The target is the ferrous iron transporter FeoA-like domain-containing protein from Bacillota.

Target sequence: MKTLKEAKVKETVIVTAVHGSGAIKRRVMDMGITKGVQIYVRKVAPLGDPIEITVRNYELSIRKADAEIIQVETA

Starting minibinder sequence: SKKIAKELKKLFDKLDDIVKKVTGEGLENARKMLKHMLKKGEIEEVKKFFFPLIDGYKDDELFSKKAVKELDKIKKEVEELFQ

Structure prediction before any mutation:
């Protein structure tokens, strides 16, 4: 299973599932990250966290732990 | 249009109020995303953004049948704006 955490810089991925529940899942949904959405990985901070992404043409930072619940495939 | 954008903001406020009431946390990132889409005139993208968000909360364990009914009402109102 590939998650957004394993996506490479400058890779475009498509969300296939958002796992988990509760506050973590709600935080991910609040970022507009739902099944079928494209995510572009712009860069990763020097310490590997956070991950800078583009979702729905909007730039966001996502924590590595939240990225782990987002199942993806290469676009 | 400016009229549809205004109505979409009102409906998002209603959604934010319900989510905040039920979960204790607002939709801060989603609101910024909405404002960005509206500034760019991406009205149709707001619909594609709004529906999965509402549907996600309908599946959340904290949302009672009453809260789900309120979410469905907001979803229907959004649909009517695009008719």
């Amino acid at each position: 299973m590939k998650t957004l955490k394993e996506a490479k810089v400058k890779e475009t991925v498509i969300v296939t599932a958002v796992h988990g529940s509760g506050a973590i899942k709600r935080r991910v949904m609040d970022m507009g990250i739902t099944k079928g959405v494209q995510i572009y990985v712009r860069k990763v901070a020097p310490l590997g966290d956070p991950i800078e992404i583009t979702v729905r043409n909007y730039e966001l930072s996502i924590r590595k732990a939240d990225a782990e619940i987002i199942q993806v495939e290469t676009a | 249009s400016k009229k549809i954008a205004k109505e979409l903001k009102k409906l998002f406020d209603k959604l934010d109020d319900i989510v905040k009431k039920v979960t204790g946390e607002g939709l801060e990132n989603a609101r910024k995303m909405l404002k960005h889409m509206l500034k760019k005139g991406e009205i149709e993208e707001v619909k594609k953004f709004f529906f999965p968000l509402i549907d996600g909360y309908k599946d959340d364990e904290l949302f009672s049948k009453k809260a789900v009914k309120e979410l469905d009402k907001i979803k229907k109102e959004v649909e009517e704006l695009f008719q």

Nothing here was measured in the laboratory: all structures and effects on binding are computed predictions.

Should Glu28Ile be adopted in the binder's second helix, the target is predicted to be held about equally tightly. Glutamate only grazes target Asp30, while the isoleucine residue forms a backbone hydrogen bond with it. Such a bond needs no particular side chain, which may explain the indifference. The starting design stays.

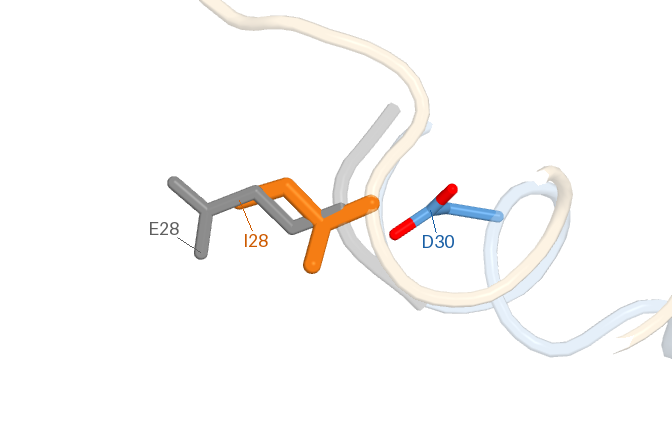
Glu28Ile beside target Asp30, with the old side chain gray, the new one orange and target residues blue. Dashes in these pictures mark polar contacts in a single prediction; a bond that most other predictions lack is treated as absent in the text.

Once Ala30Gly/Asp60Asn is introduced, the binder is expected to become far weaker. Ala30, in the second helix, makes backbone hydrogen bonds with target Asp30, and Asp60, in a loop, forms a salt bridge with target Arg26. The variant cannot be placed reliably on the target. Glycine tends to loosen helices and asparagine lacks the negative charge, so either could be responsible.

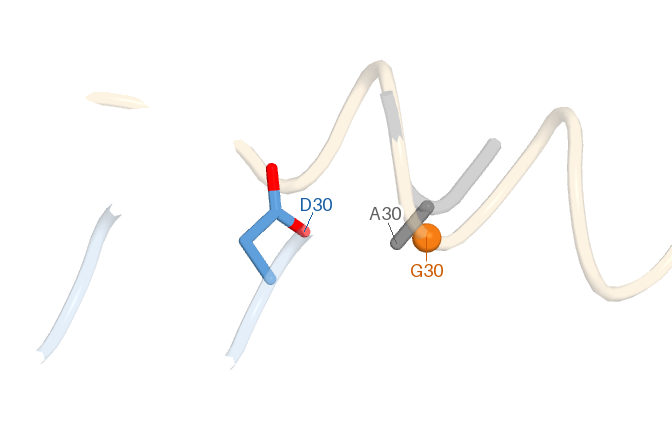
Ala30Gly with target Asp30.

Ala30Ile/Pro52Lys leaves the binder weaker in the prediction. Lys52, in the third helix, keeps proline's contact with target Thr34 and adds a hydrogen bond to the backbone of target Lys35. However, binder positions 29 and 30 lose their hydrogen bonds to target Asp30. Isoleucine may be too bulky for so close an approach.

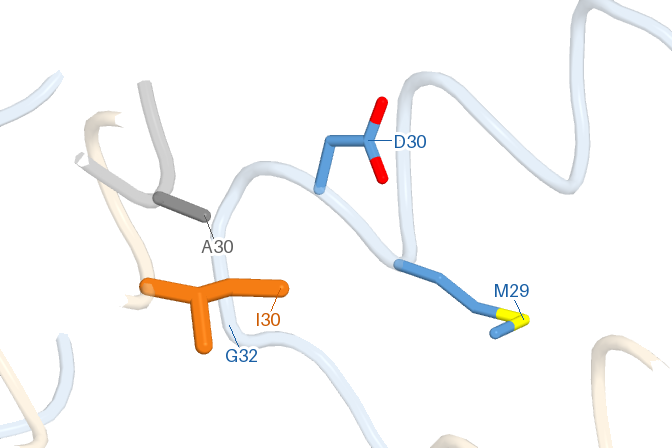
Ala30Ile among target Met29, Asp30 and Gly32.

Should Lys48Leu be adopted, the modelled hold on the target stays about the same. Both side chains merely brush target Arg56 from the third helix, so the charge here seems to matter little. Lysine is retained.

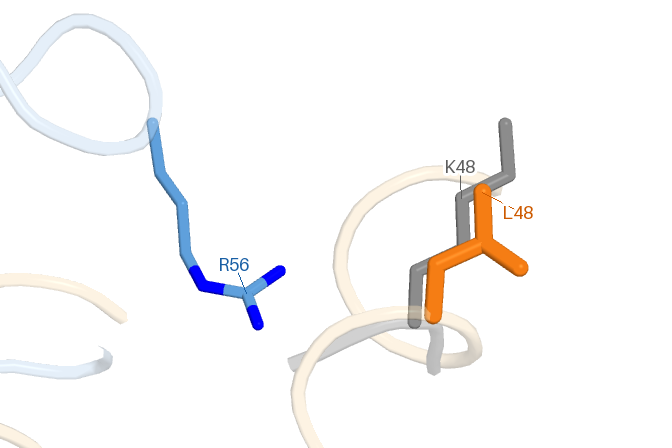
Lys48Leu near target Arg56.

Once Lys32Leu/Tyr57Gln is introduced, predicted binding becomes much weaker. Lys32 in the second helix rests against target Tyr58, and Tyr57 in the third covers target Arg26 and Met29. Both replacements almost lose contact. Glutamine probably cannot replace a ring's broad face, although the two effects are not separated.

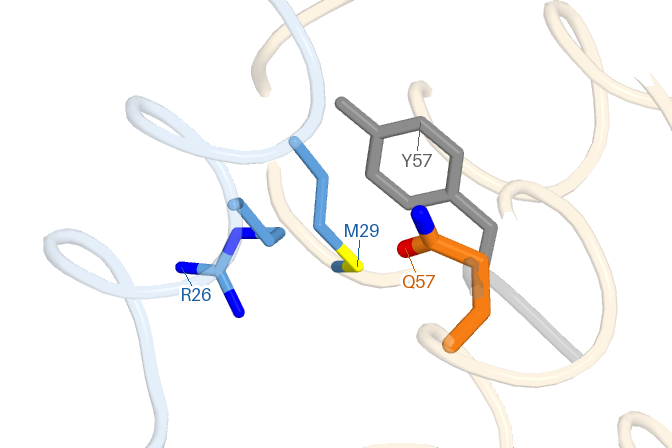
Tyr57Gln with target Arg26 and Met29.

Phe49His/Pro52Arg leaves a far weaker binder in the model. These third-helix residues originally lie against target Arg56 and Thr34, respectively, but the variant has no dependable binding arrangement. Replacing nonpolar surface with polar and positive groups near a target arginine is a plausible cause.

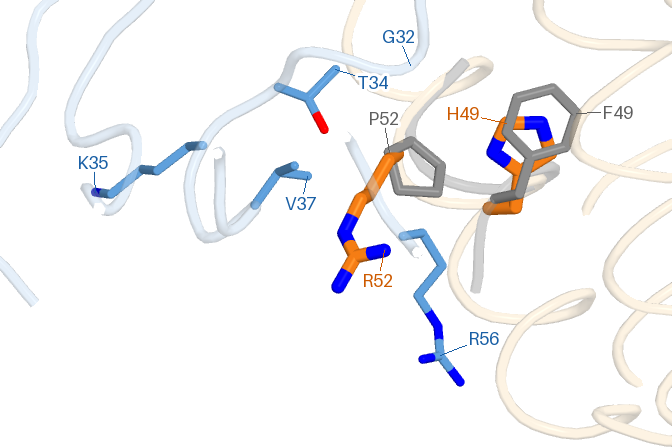
Phe49His/Pro52Arg near target Thr34, Lys35 and Arg56.

Should Glu28Thr/Asn29Gln be adopted, the target is expected to be held about as tightly as before. Thr28 gains a backbone hydrogen bond with target Asp30. Its second-helix neighbor Gln29 keeps asparagine's backbone bond to that residue but loses the other hydrogen bond. The changes may offset each other, and neither is kept.

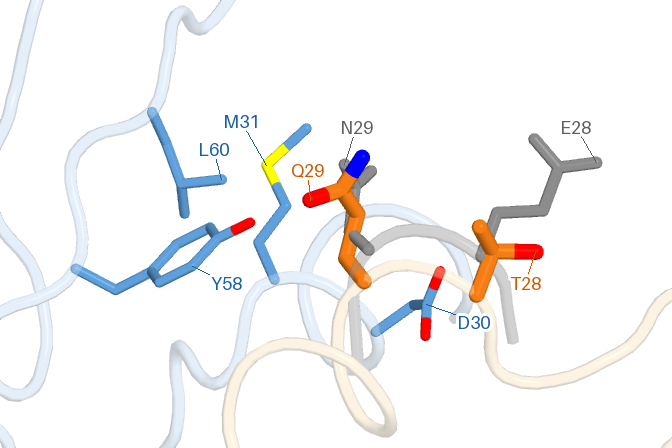
Glu28Thr/Asn29Gln near target Asp30 and Met31.

Once Tyr57Phe is introduced, the binder is predicted to become tighter. Both rings lie against target Arg26 and Met29, so the contacts alone do not explain the gain. Removing the hydroxyl may suit a site made of methionine and the hydrocarbon stretch of arginine. This becomes the best design so far.

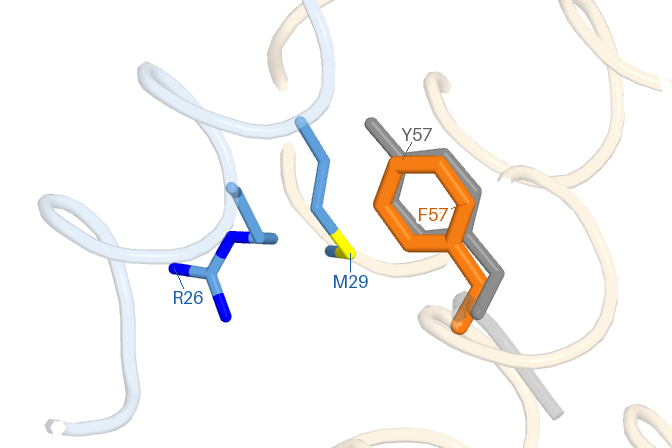
Tyr57Phe against target Arg26 and Met29.

Met33Gly/Phe57Tyr leaves the binder much weaker by prediction. From the second helix, Met33 reaches target Met31, Gly32, Val55, Arg56 and Tyr58, whereas glycine only skims Tyr58. Restoring tyrosine undoes the previous gain, but the size of the drop suggests that emptying this nonpolar site also costs binding.

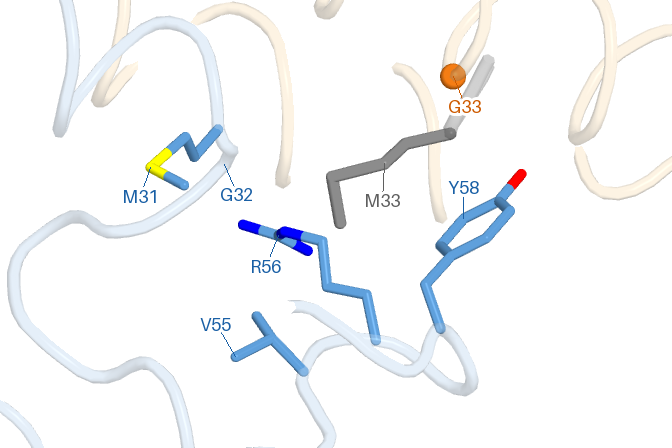
Met33Gly among target Met31, Val55, Arg56 and Tyr58.

Should Met37Tyr/Gly56Ala be adopted, the model has the target held more tightly. Tyr37, in the second helix, preserves methionine's contact with target Arg56 and adds a hydrogen bond to its backbone. Ala56, in the third, meets target Met29, which glycine hardly reached. Binder Glu45 also gains a hydrogen bond to target Asn57. Either substitution could contribute, and both are carried forward.

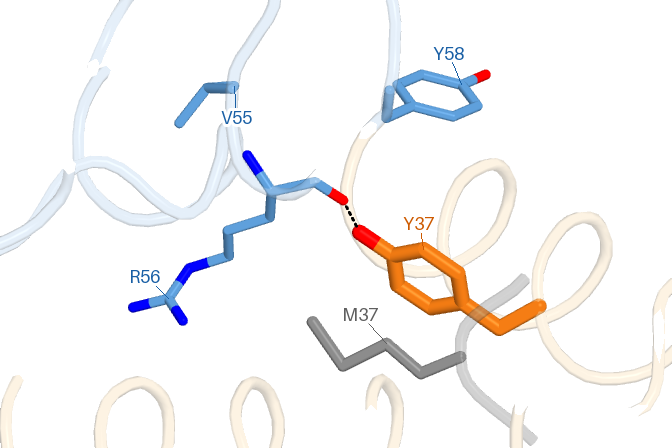
Met37Tyr beside target Val55, Arg56 and Tyr58.

Once Met33Glu/Leu53Ile is introduced, computed binding becomes weaker. Ile53, in the third helix, touches target Met29 more than leucine did, but Glu33 gives up methionine's contacts with target Met31 and Arg56 and scarcely reaches Tyr58. The binder shifts, and its Ala30 loses the backbone-to-backbone bond with target Asp30. Like glycine, glutamate seems a poor stand-in for a long nonpolar chain.

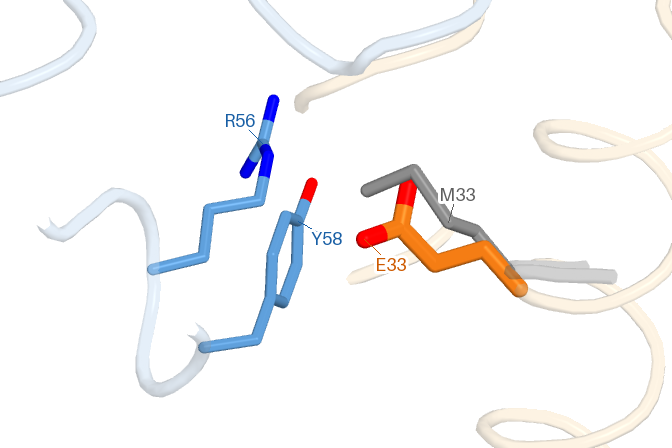
Met33Glu near target Arg56 and Tyr58, with the old binder laid onto the new pose.

Leu27His/His36Trp leaves the binder far weaker, according to the model. The loop residue at 27 still touches target Asp30, but Trp36 in the second helix loses histidine's contact with target Tyr58. The hydrogen bonds from binder Tyr37 and Glu45 also disappear. The larger ring may disturb this edge of the interface, though His27 could share the blame.

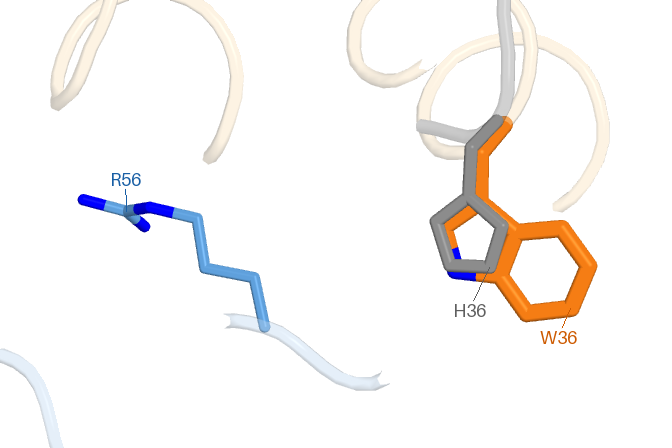
His36Trp near target Arg56, with the old binder laid onto the new pose.

Should Glu28Pro/Asn29Glu be adopted, a tighter hold on the target is predicted. Pro28 loses the backbone hydrogen bond with target Asp30 that glutamate had acquired. Glu29 keeps its own bond and its contact with target Met31, but no longer reaches target Leu60. These contacts do not explain the improvement; proline may stabilize the start of the helix. The pair joins the best design so far.

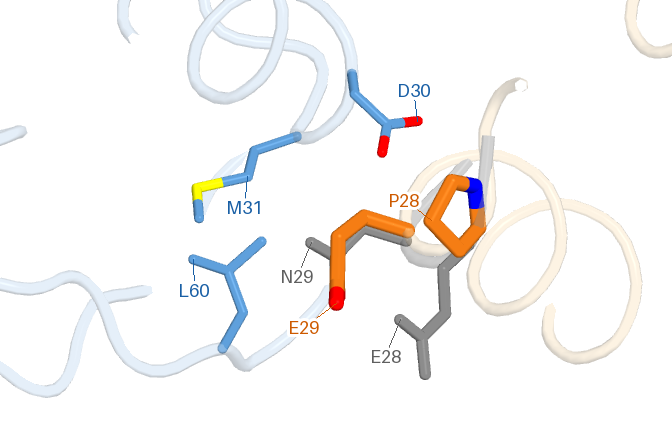
Glu28Pro/Asn29Glu with target Asp30, Met31 and Leu60.

Once Glu29Gln/Glu42Met is introduced, the binder is expected to become tighter. Gln29 keeps glutamate's contacts while removing a negative charge beside target Asp30, possibly easing repulsion. In a loop, Met42 lightly touches target Asn57, where glutamate had no lasting contact, and binder Met33 regains contact with target Met31. The credit cannot be divided, and both are kept.

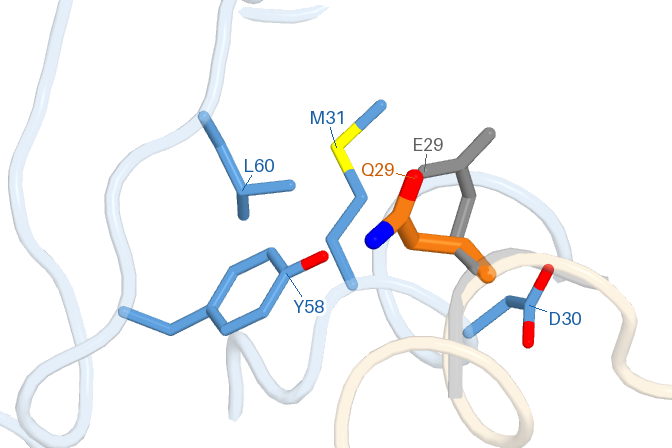
Glu29Gln near target Asp30 and Met31.

Lys32Gly/Phe57His leaves predicted binding much weaker. Position 32 is marginal to target Tyr58 before and after, but His57 loses phenylalanine's contacts with target Arg26 and Met29. The salt bridge between binder Glu61 and target Arg26 goes too. A smaller, polar ring probably suits this patch poorly, and glycine may also loosen the second helix.

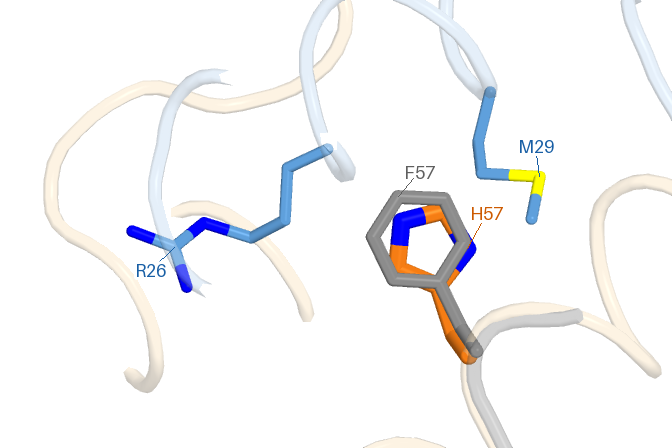
Phe57His with target Arg26 and Met29.

Should Leu27Phe/Gln29Val be adopted, the target is predicted to be held far more weakly. Both positions still touch target Asp30, and Val29 even adds target Leu60. Yet binder Ala30 and Asp60 lose their close fit against target Asp30 and Arg26, respectively. A bulky ring or a branched side chain here may alter how the binder sits.

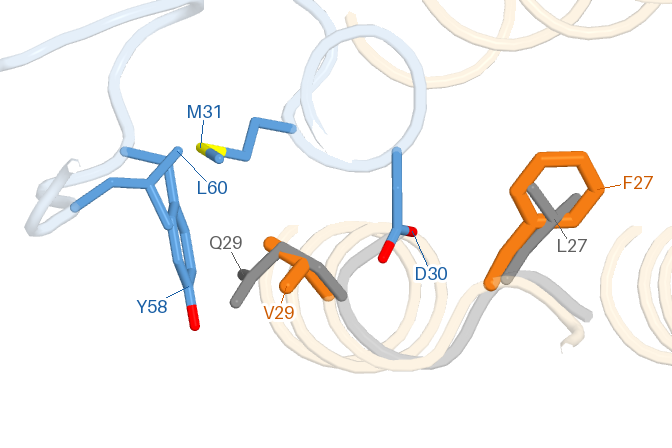
Leu27Phe/Gln29Val near target Asp30, Met31 and Leu60.

Once Glu45Ala is introduced, modelled binding becomes weaker. Glutamate reaches from the third helix to hydrogen bond with target Asn57, while alanine makes no steady contact. Binder Met42 settles against that asparagine but apparently cannot replace the polar interaction. Glu45 stays.

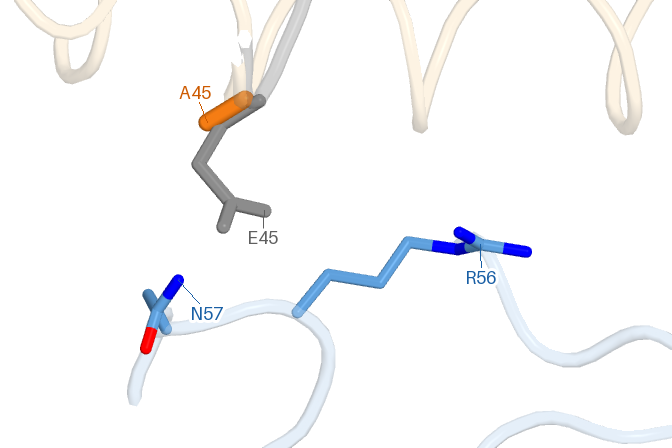
Glu45Ala near target Arg56 and Asn57.

The best design overall carries Glu28Pro/Asn29Gln/Met37Tyr/Glu42Met/Gly56Ala/Tyr57Phe. It is predicted to bind far better than the start, with a confidently modelled interface.

Final sequence: SKKIAKELKKLFDKLDDIVKKVTGEGLPQARKMLKHYLKKGMIEEVKKFFFPLIDAFKDDELFSKKAVKELDKIKKEVEELFQ

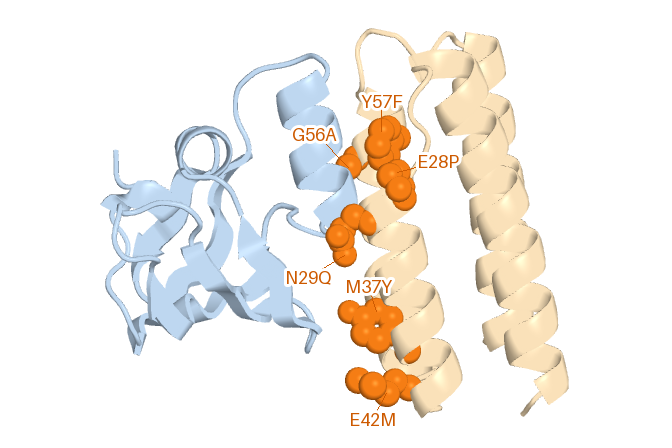
The final complex, with the target pale blue, the binder pale orange and side chains that differ from the start as orange spheres.

The predictions favor a binder that covers target Arg26 and Met29 with phenylalanine at 57, supported by alanine at 56, while acidic residues at 60 and 61 pair with the arginine. Around target Asp30, they favor backbone hydrogen bonds from a small Ala30 and a neutral Gln29, preceded by Leu27 and Pro28. Target Met31 and Tyr58 appear to need a long nonpolar side chain at binder position 33, with His36 alongside. Binder Tyr37 and Phe49 engage target Arg56, Pro52 meets target Thr34, and Glu45 supplies a hydrogen bond to target Asn57.

The predictions disfavor shortening binder Glu45 to alanine. They also suggest avoiding glutamine or histidine at 57, glycine or charge at 33, positive charge at 52, and larger residues at 27, 30 and 36, though each of these was tried only together with another substitution.